The target is a DUF1934 domain-containing protein from Lachnospiraceae. Its binding site is a surface of strands and adjoining loops that mixes aromatic, aliphatic and acidic side chains. The starting design is an 87-residue minibinder that meets it through its first and third helices and both terminal loops.

Target sequence: MKVKMTMHTRQKYDGDLDSFVLEHSGVLMQRGEQFLLSYFQEGVHHGMKLYPTEGRLEIIRNWKEEEKLLYEGGVRWKVDYETEVGVLPLEFDTAEVDFRNVDFSRGQGEIRLYYTLFQFGQKVAETELSIAISPYSE

Starting binder sequence: MEEDSLKDFKAKDVLKTLKRLLESFEKRRLKRSKDPELKELADEAEAIIDELSDDVGDEDYFSEEEVPKVKRLLKLLRKLWKFFYVF

The predicted pose of the binder on its target:
């Protein structure tokens, strides 16, 4: 099913506030109780795995499962994230993953992530990420 | 609560990675962008990298006095890379 995805990020760091919006089109698929959203961001393929029942969200960039980003309430996830130019040590300390008004079988839903990002062990930002998914319309 | 663990990483290794990330951003995005804000952020990040690299040896770690600049650098690079990564 073709969908539109709007990602609204708000990040706070030492009193500095940054906010931005990204829009993607993608393909939403159901695999059992989980959903997979396939999309491109800046020419790079991404897979978003949605687990509404477990309150978990995973993002796999370029099909590299070993470098997945995992978000789940109460979980502090560590990953050595390979970029084209080197390894970036990341940590995500997730307070909550909130699935709202979910009807992914109809291509609809909203997810809100609340997490703290660390890079090289340093706290970089407190983040609210809102992801809105809707049926693709021209 | 345990503080940030920057002391677990050699300063030269951190700066090498961050310099490569900045160079990759400049190569792929800045050449195509007319956004002067992105250029200013990239210029500041480069200046911080140059300053922190000036006297760093292979076995050195960041001093407590350098930590605020490293945190600023990490924030700048996060802002530059926000369009490429969801973190």

Binding was not measured; all structures and outcomes here are computed predictions.

## Candidate 1: L6F

The binder bearing L6F is predicted to stick to the target about as well as the starting design. In the N-terminal loop, phenylalanine rests against target Phe120 and Gln122, which leucine only grazes. The closer fit brings no evident benefit, and the starting design remains the running best.

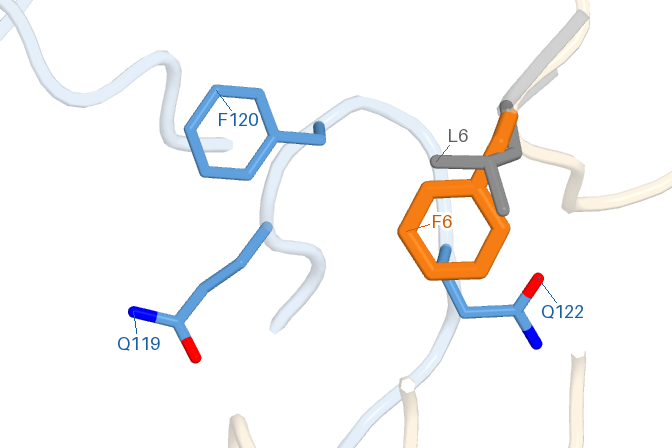
L6F beside target Phe120 and Gln122, with the old side chain gray, the new one orange and target residues blue. Throughout, dashed lines are the polar contacts of just the one model drawn; the text goes by what most predictions agree on, which may be fewer bonds.

## Candidate 2: D4N, S24V

D4N with S24V, set against the running best, gives a tie in predicted binding. Asn4 loses the aspartate's hydrogen bond to the target Lys123 backbone. In helix 1, Val24 trades a hydrogen bond to target Glu84 for packing against Glu84 and Val85. Neither change is kept.

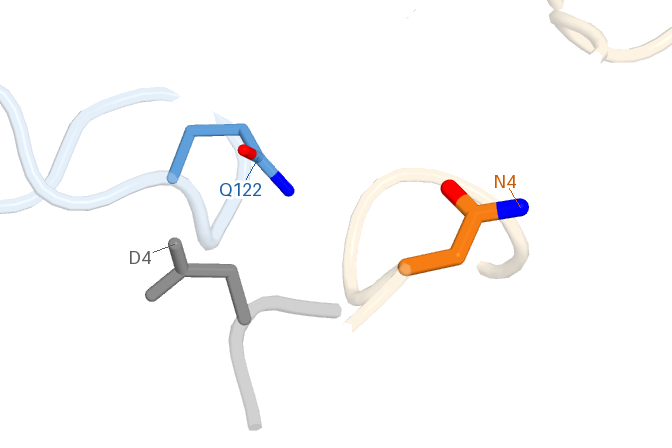
D4N near target Gln122, with the old binder overlaid on the new pose.

## Candidate 3: D4N, F84H, Y85E

Should D4N, F84H and Y85E be adopted, the target is expected to be held about equally tightly. Asn4 again loses most of its contact, and His84 only brushes target Glu42, where phenylalanine packed. Glu85 gives up target Thr83 but forms hydrogen bonds to Gln41 and Tyr81, perhaps compensating. The running best stands.

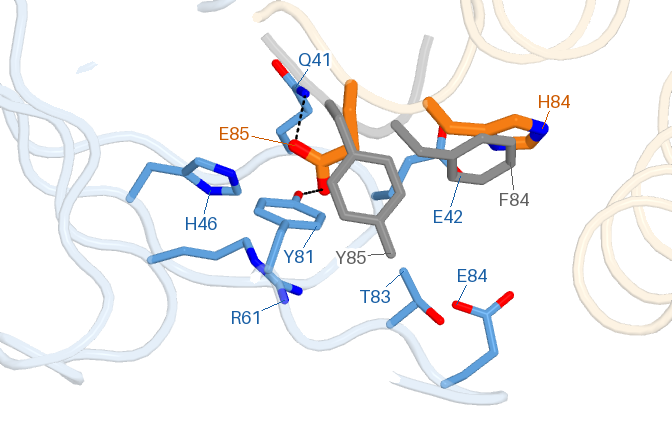
F84H and Y85E beside target Gln41, Glu42 and Tyr81.

## Candidate 4: R78H

If R78H is introduced, binding is predicted to improve. In helix 3, arginine hydrogen-bonds to target Gln11; histidine instead bonds to target Tyr13 and lies against Tyr13, Leu117 and Val124. A compact ring probably suits this largely nonpolar patch better than a long, charged chain. R78H is carried forward.

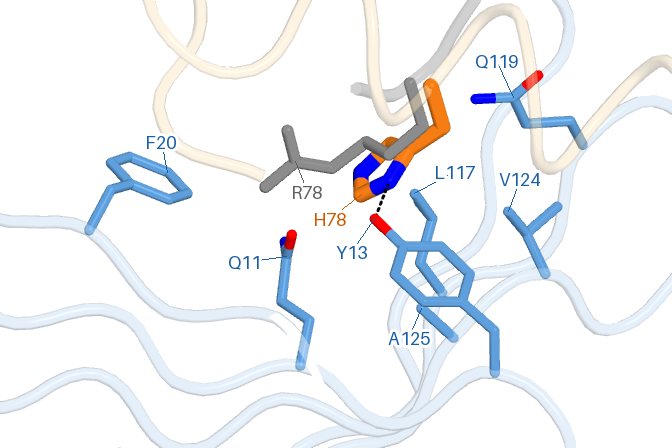
R78H among target Gln11, Tyr13, Leu117 and Val124.

## Candidate 5: T17V, L74I, K75I

The binder bearing T17V, L74I and K75I is predicted to stick better than the running best. Val17 stays on target Phe120. In helix 3, Ile74 exchanges target Val124 for Gln119 and Phe120, while Ile75 keeps the lysine's contact with target Tyr13 and adds Val124. Broader nonpolar packing may explain the gain, though no single change can be credited. All three are kept.

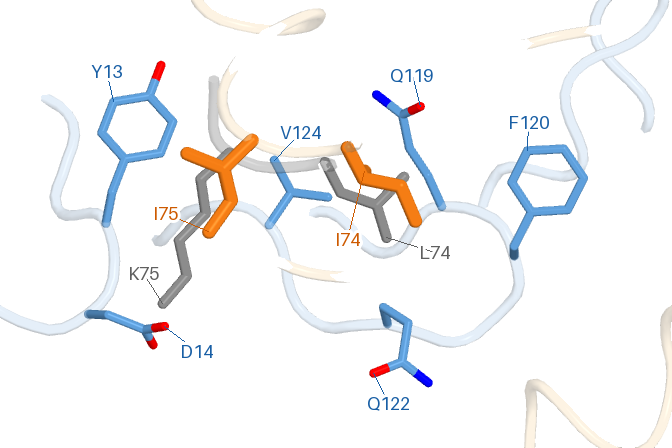
L74I and K75I beside target Tyr13, Gln119, Phe120 and Val124.

## Candidate 6: I75Y, F84R

Comparing I75Y and F84R with the running best, predicted binding favors the running best. Tyr75 gains a hydrogen bond to target Asp16 but leaves Val124. At the end of helix 3, Arg84 abandons target Glu42, Val44 and Arg61 for a salt bridge with target Glu84. The new polar contacts apparently do not repay the lost packing, and both changes are dropped.

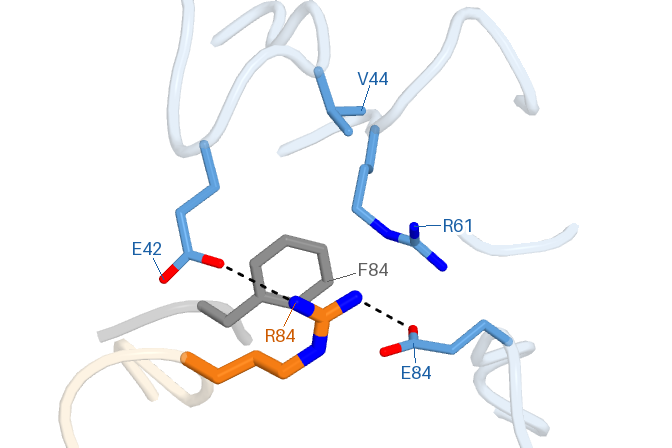
F84R with target Glu42, Val44, Arg61 and Glu84.

## Candidate 7: V14D, R20K, F87L

Should V14D, R20K and F87L be adopted, the target is expected to be held far more weakly. The binder's terminal Phe87 nests among target Leu69, Tyr81, Leu88, Leu90, Phe92 and Leu117, whereas leucine makes only glancing contacts. Asp14 puts a charge against target Phe120, and Lys20 stays on target Val85. Both the underfilled pocket and that charge plausibly contribute. None is kept.

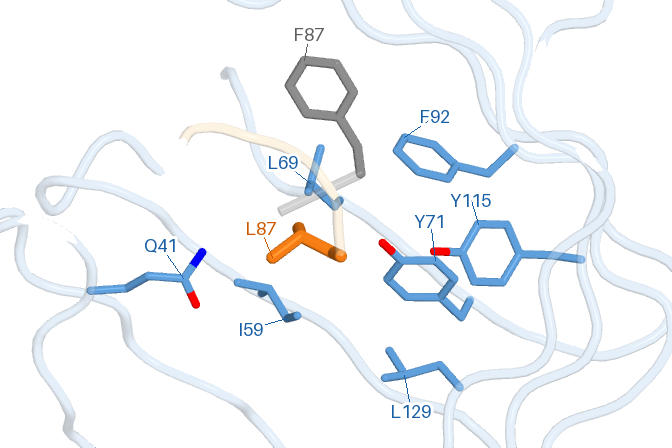
F87L near target Leu69, Tyr71, Phe92 and Tyr115.

## Candidate 8: F9Y

If F9Y is introduced, modelled binding stays about the same. Either ring, projecting from the N-terminal loop, lies on target Pro89 and Phe120, and the added hydroxyl finds no hydrogen-bond partner on the target. Phe9 is retained.

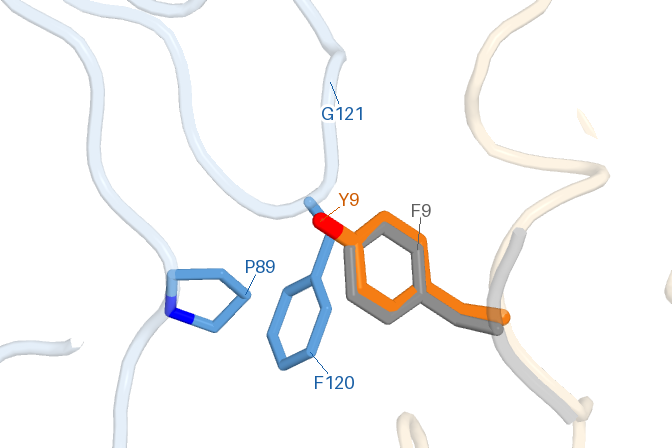
F9Y beside target Pro89 and Phe120.

## Candidate 9: R32P, F84Y, F87V

The binder bearing R32P, F84Y and F87V is predicted to stick less well than the running best. Tyr84 and Val87 lose the phenylalanines' packing and make only backbone hydrogen bonds, to target Tyr81 and Tyr115 respectively. Position 32 has no steady target contact before or after, although proline could disturb helix 1. The changes are discarded.

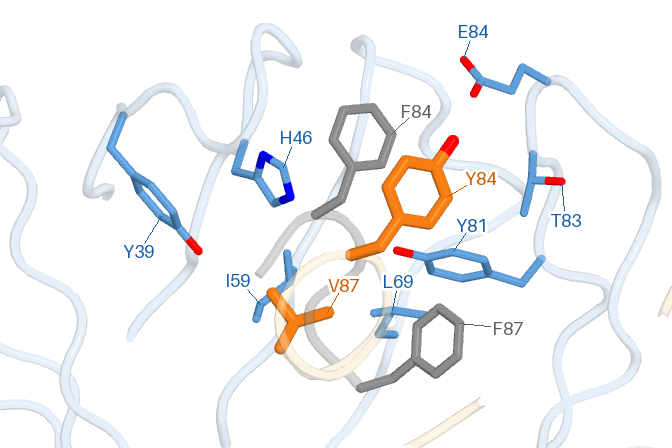
F84Y and F87V near target Ile59, Leu69 and Tyr81.

## Candidate 10: L21F

L21F against the running best is a tie in computed binding. From helix 1, phenylalanine keeps target Val85 and Leu88 and also reaches Thr83. Binder Ser24 loses its hydrogen bond to target Glu84, and Phe87 leaves target Phe92, possibly offsetting the gain. Leu21 stays.

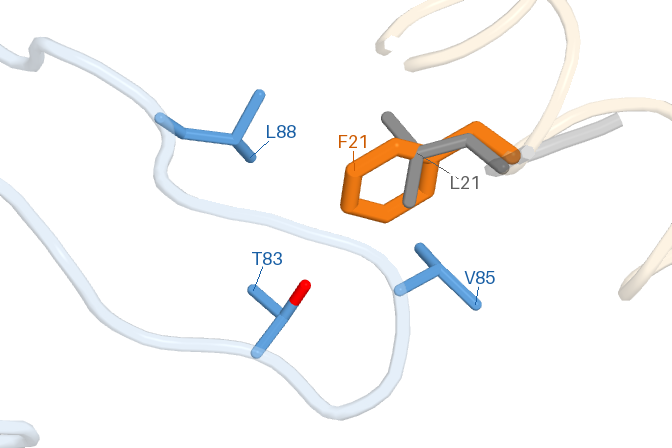
L21F beside target Thr83, Val85 and Leu88.

## Candidate 11: K27E, F87V

Should K27E and F87V be adopted, the predicted hold on the target weakens. Neither residue at position 27 steadily touches the target. Val87 reaches only target Met7 and is probably too small for the hydrophobic pocket that phenylalanine occupies. The running best is unchanged.

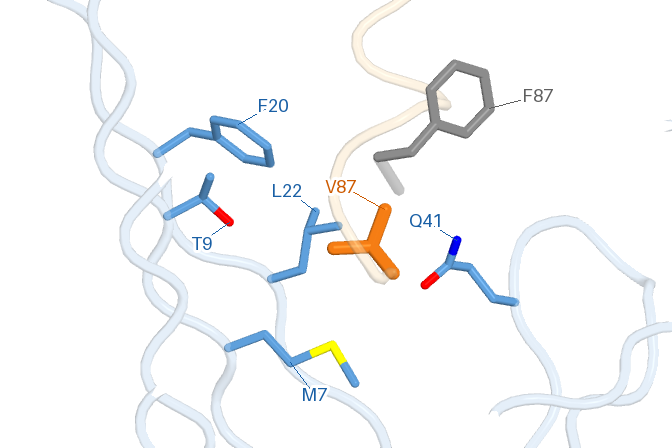
F87V near target Met7, with the old binder overlaid on the new pose.

## Candidate 12: M1N, F83K

If M1N and F83K are introduced, binding is predicted to improve. Position 1 remains without a steady contact. In helix 3, Lys83 preserves the phenylalanine's packing against target Phe20 and Leu22 and its backbone hydrogen bond to Gln41. Binder Ser5 gains a bond to the backbone of target Phe120, which binder Val17 no longer touches. These contacts do not clearly explain the gain. Both changes are carried forward.

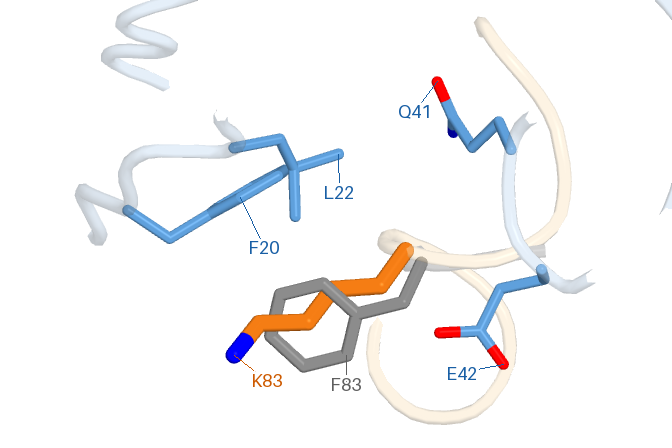
F83K beside target Phe20, Leu22 and Gln41.

## Candidate 13: L21I, H78K, Y85R

The binder bearing L21I, H78K and Y85R is predicted to stick far less well than the running best. Ile21 draws back from target Val85 and Leu88, and Lys78 hydrogen-bonds to target Gln11 instead of Tyr13. Arg85 leaves target Arg61, Tyr81 and Thr83 for Phe20, possibly displacing binder Lys82, which loses both Phe20 and its salt bridge to target Asp18. None is kept.

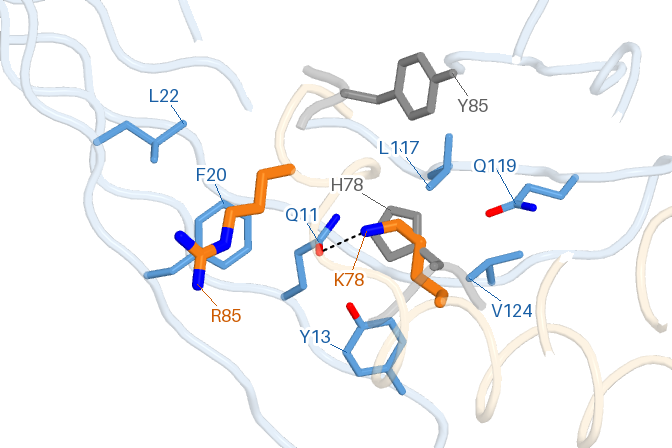
H78K and Y85R near target Gln11, Tyr13 and Phe20.

## Candidate 14: R32D, K79P

Comparing R32D and K79P with the running best, predicted binding strongly favors the running best. Salt bridges from Arg32 to target Glu42 and from Lys79 to target Asp16 disappear, as does the lysine's packing on target Tyr13. Aspartate may be repelled by the acidic surface, and proline probably distorts helix 3. Both are dropped.

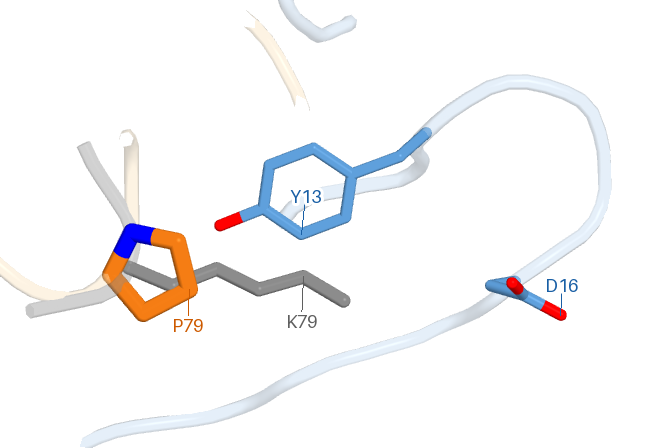
K79P with target Tyr13 and Asp16.

## Candidate 15: L6D

Should L6D be adopted, the target is expected to be held more weakly. Aspartate loses the leucine's contact with target Gln122, and neighboring Ser5 loses its hydrogen bonds to the target backbone at Phe120 and Gly121. Since phenylalanine was tolerated earlier, a nonpolar residue here may help seat the loop. Leu6 stays.

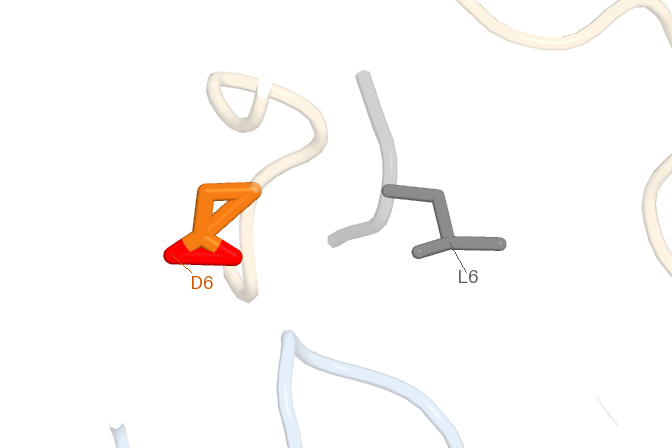
L6D, with the old binder overlaid on the new pose and no target residue near enough to draw.

## Candidate 16: V14Y, R20F, K79S

If V14Y, R20F and K79S are introduced, predicted binding weakens greatly. In the running best, Val14 touches target Phe120, Arg20 touches target Val85, and Lys79 pairs with target Asp16. The candidate cannot be placed reliably on the target, so its contacts offer no explanation. It is set aside.

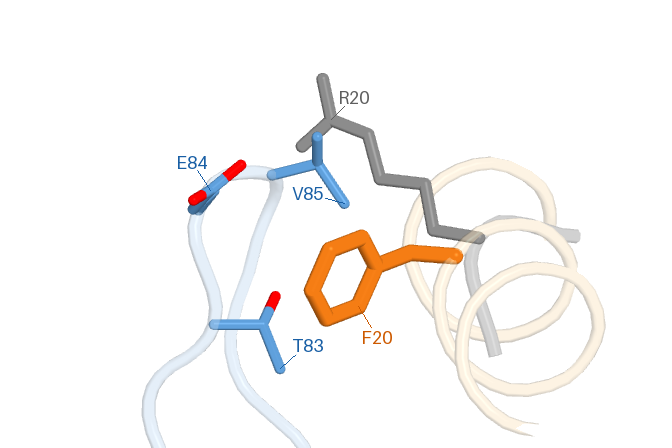
R20F with target Thr83, Glu84 and Val85.

## Candidate 17: S5E, V86P

The binder bearing S5E and V86P is predicted to stick about as well as the running best. Glu5 trades hydrogen bonds to the target backbone for a salt bridge with target Lys78, but sits near the like charge of target Glu91. Pro86 replaces a backbone bond to target Tyr71 with packing against His46, Ile59, Arg61 and Leu69. Gains and losses seem to cancel, and neither change is kept.

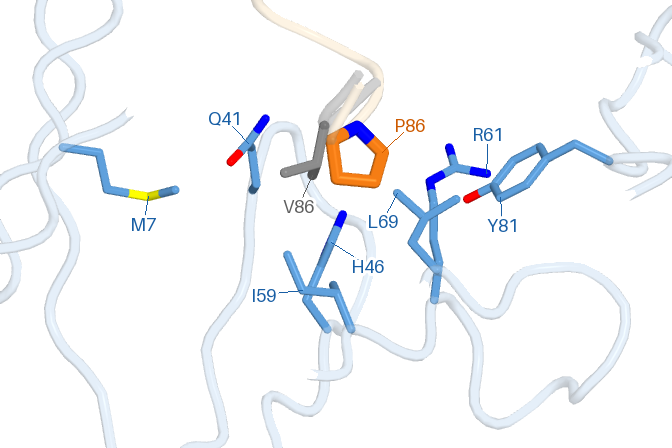
V86P among target His46, Ile59, Arg61 and Leu69.

## Final design

The overall best is candidate 12, which carries M1N, T17V, L74I, K75I, R78H and F83K. It is predicted to bind far better than the starting design, and its interface is modelled with confidence.

Final binder sequence: NEEDSLKDFKAKDVLKVLKRLLESFEKRRLKRSKDPELKELADEAEAIIDELSDDVGDEDYFSEEEVPKVKRLIILLHKLWKKFYVF

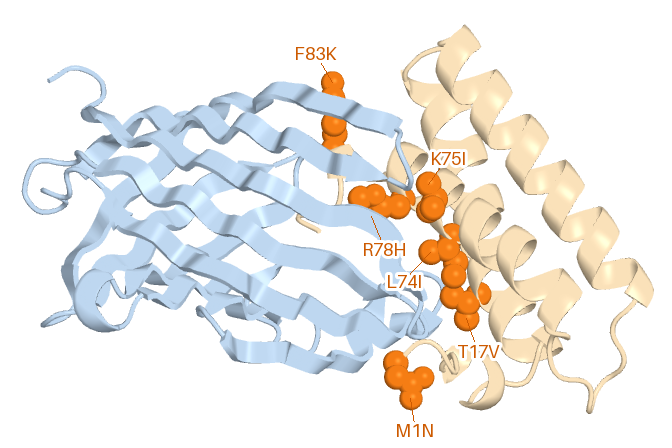
The final complex, with the target pale blue, the binder pale orange and side chains that differ from the start as orange spheres.

The predictions favor a large aromatic residue at binder position 87, filling the pocket lined by target Leu69, Tyr81, Leu90, Phe92 and Leu117, with Phe84 and Tyr85 packed nearby. On helix 3, they favor histidine at 78, the only gain traced to a single change, against target Tyr13 and Val124. Branched nonpolar residues at 17, 74 and 75 are favored as a group. The best design also keeps nonpolar residues at 6, 9 and 14 around target Phe120 and Gln122, and basic residues at 32, 71, 79 and 82 opposite target Glu42, Asp14, Asp16 and Asp18.

The predictions disfavor aspartate at binder position 6. They also argue against shrinking Phe87, placing proline within the helices and removing Lys79, although these were tested only alongside other changes. Larger rings at 6, 9 or 21 bring no predicted advantage.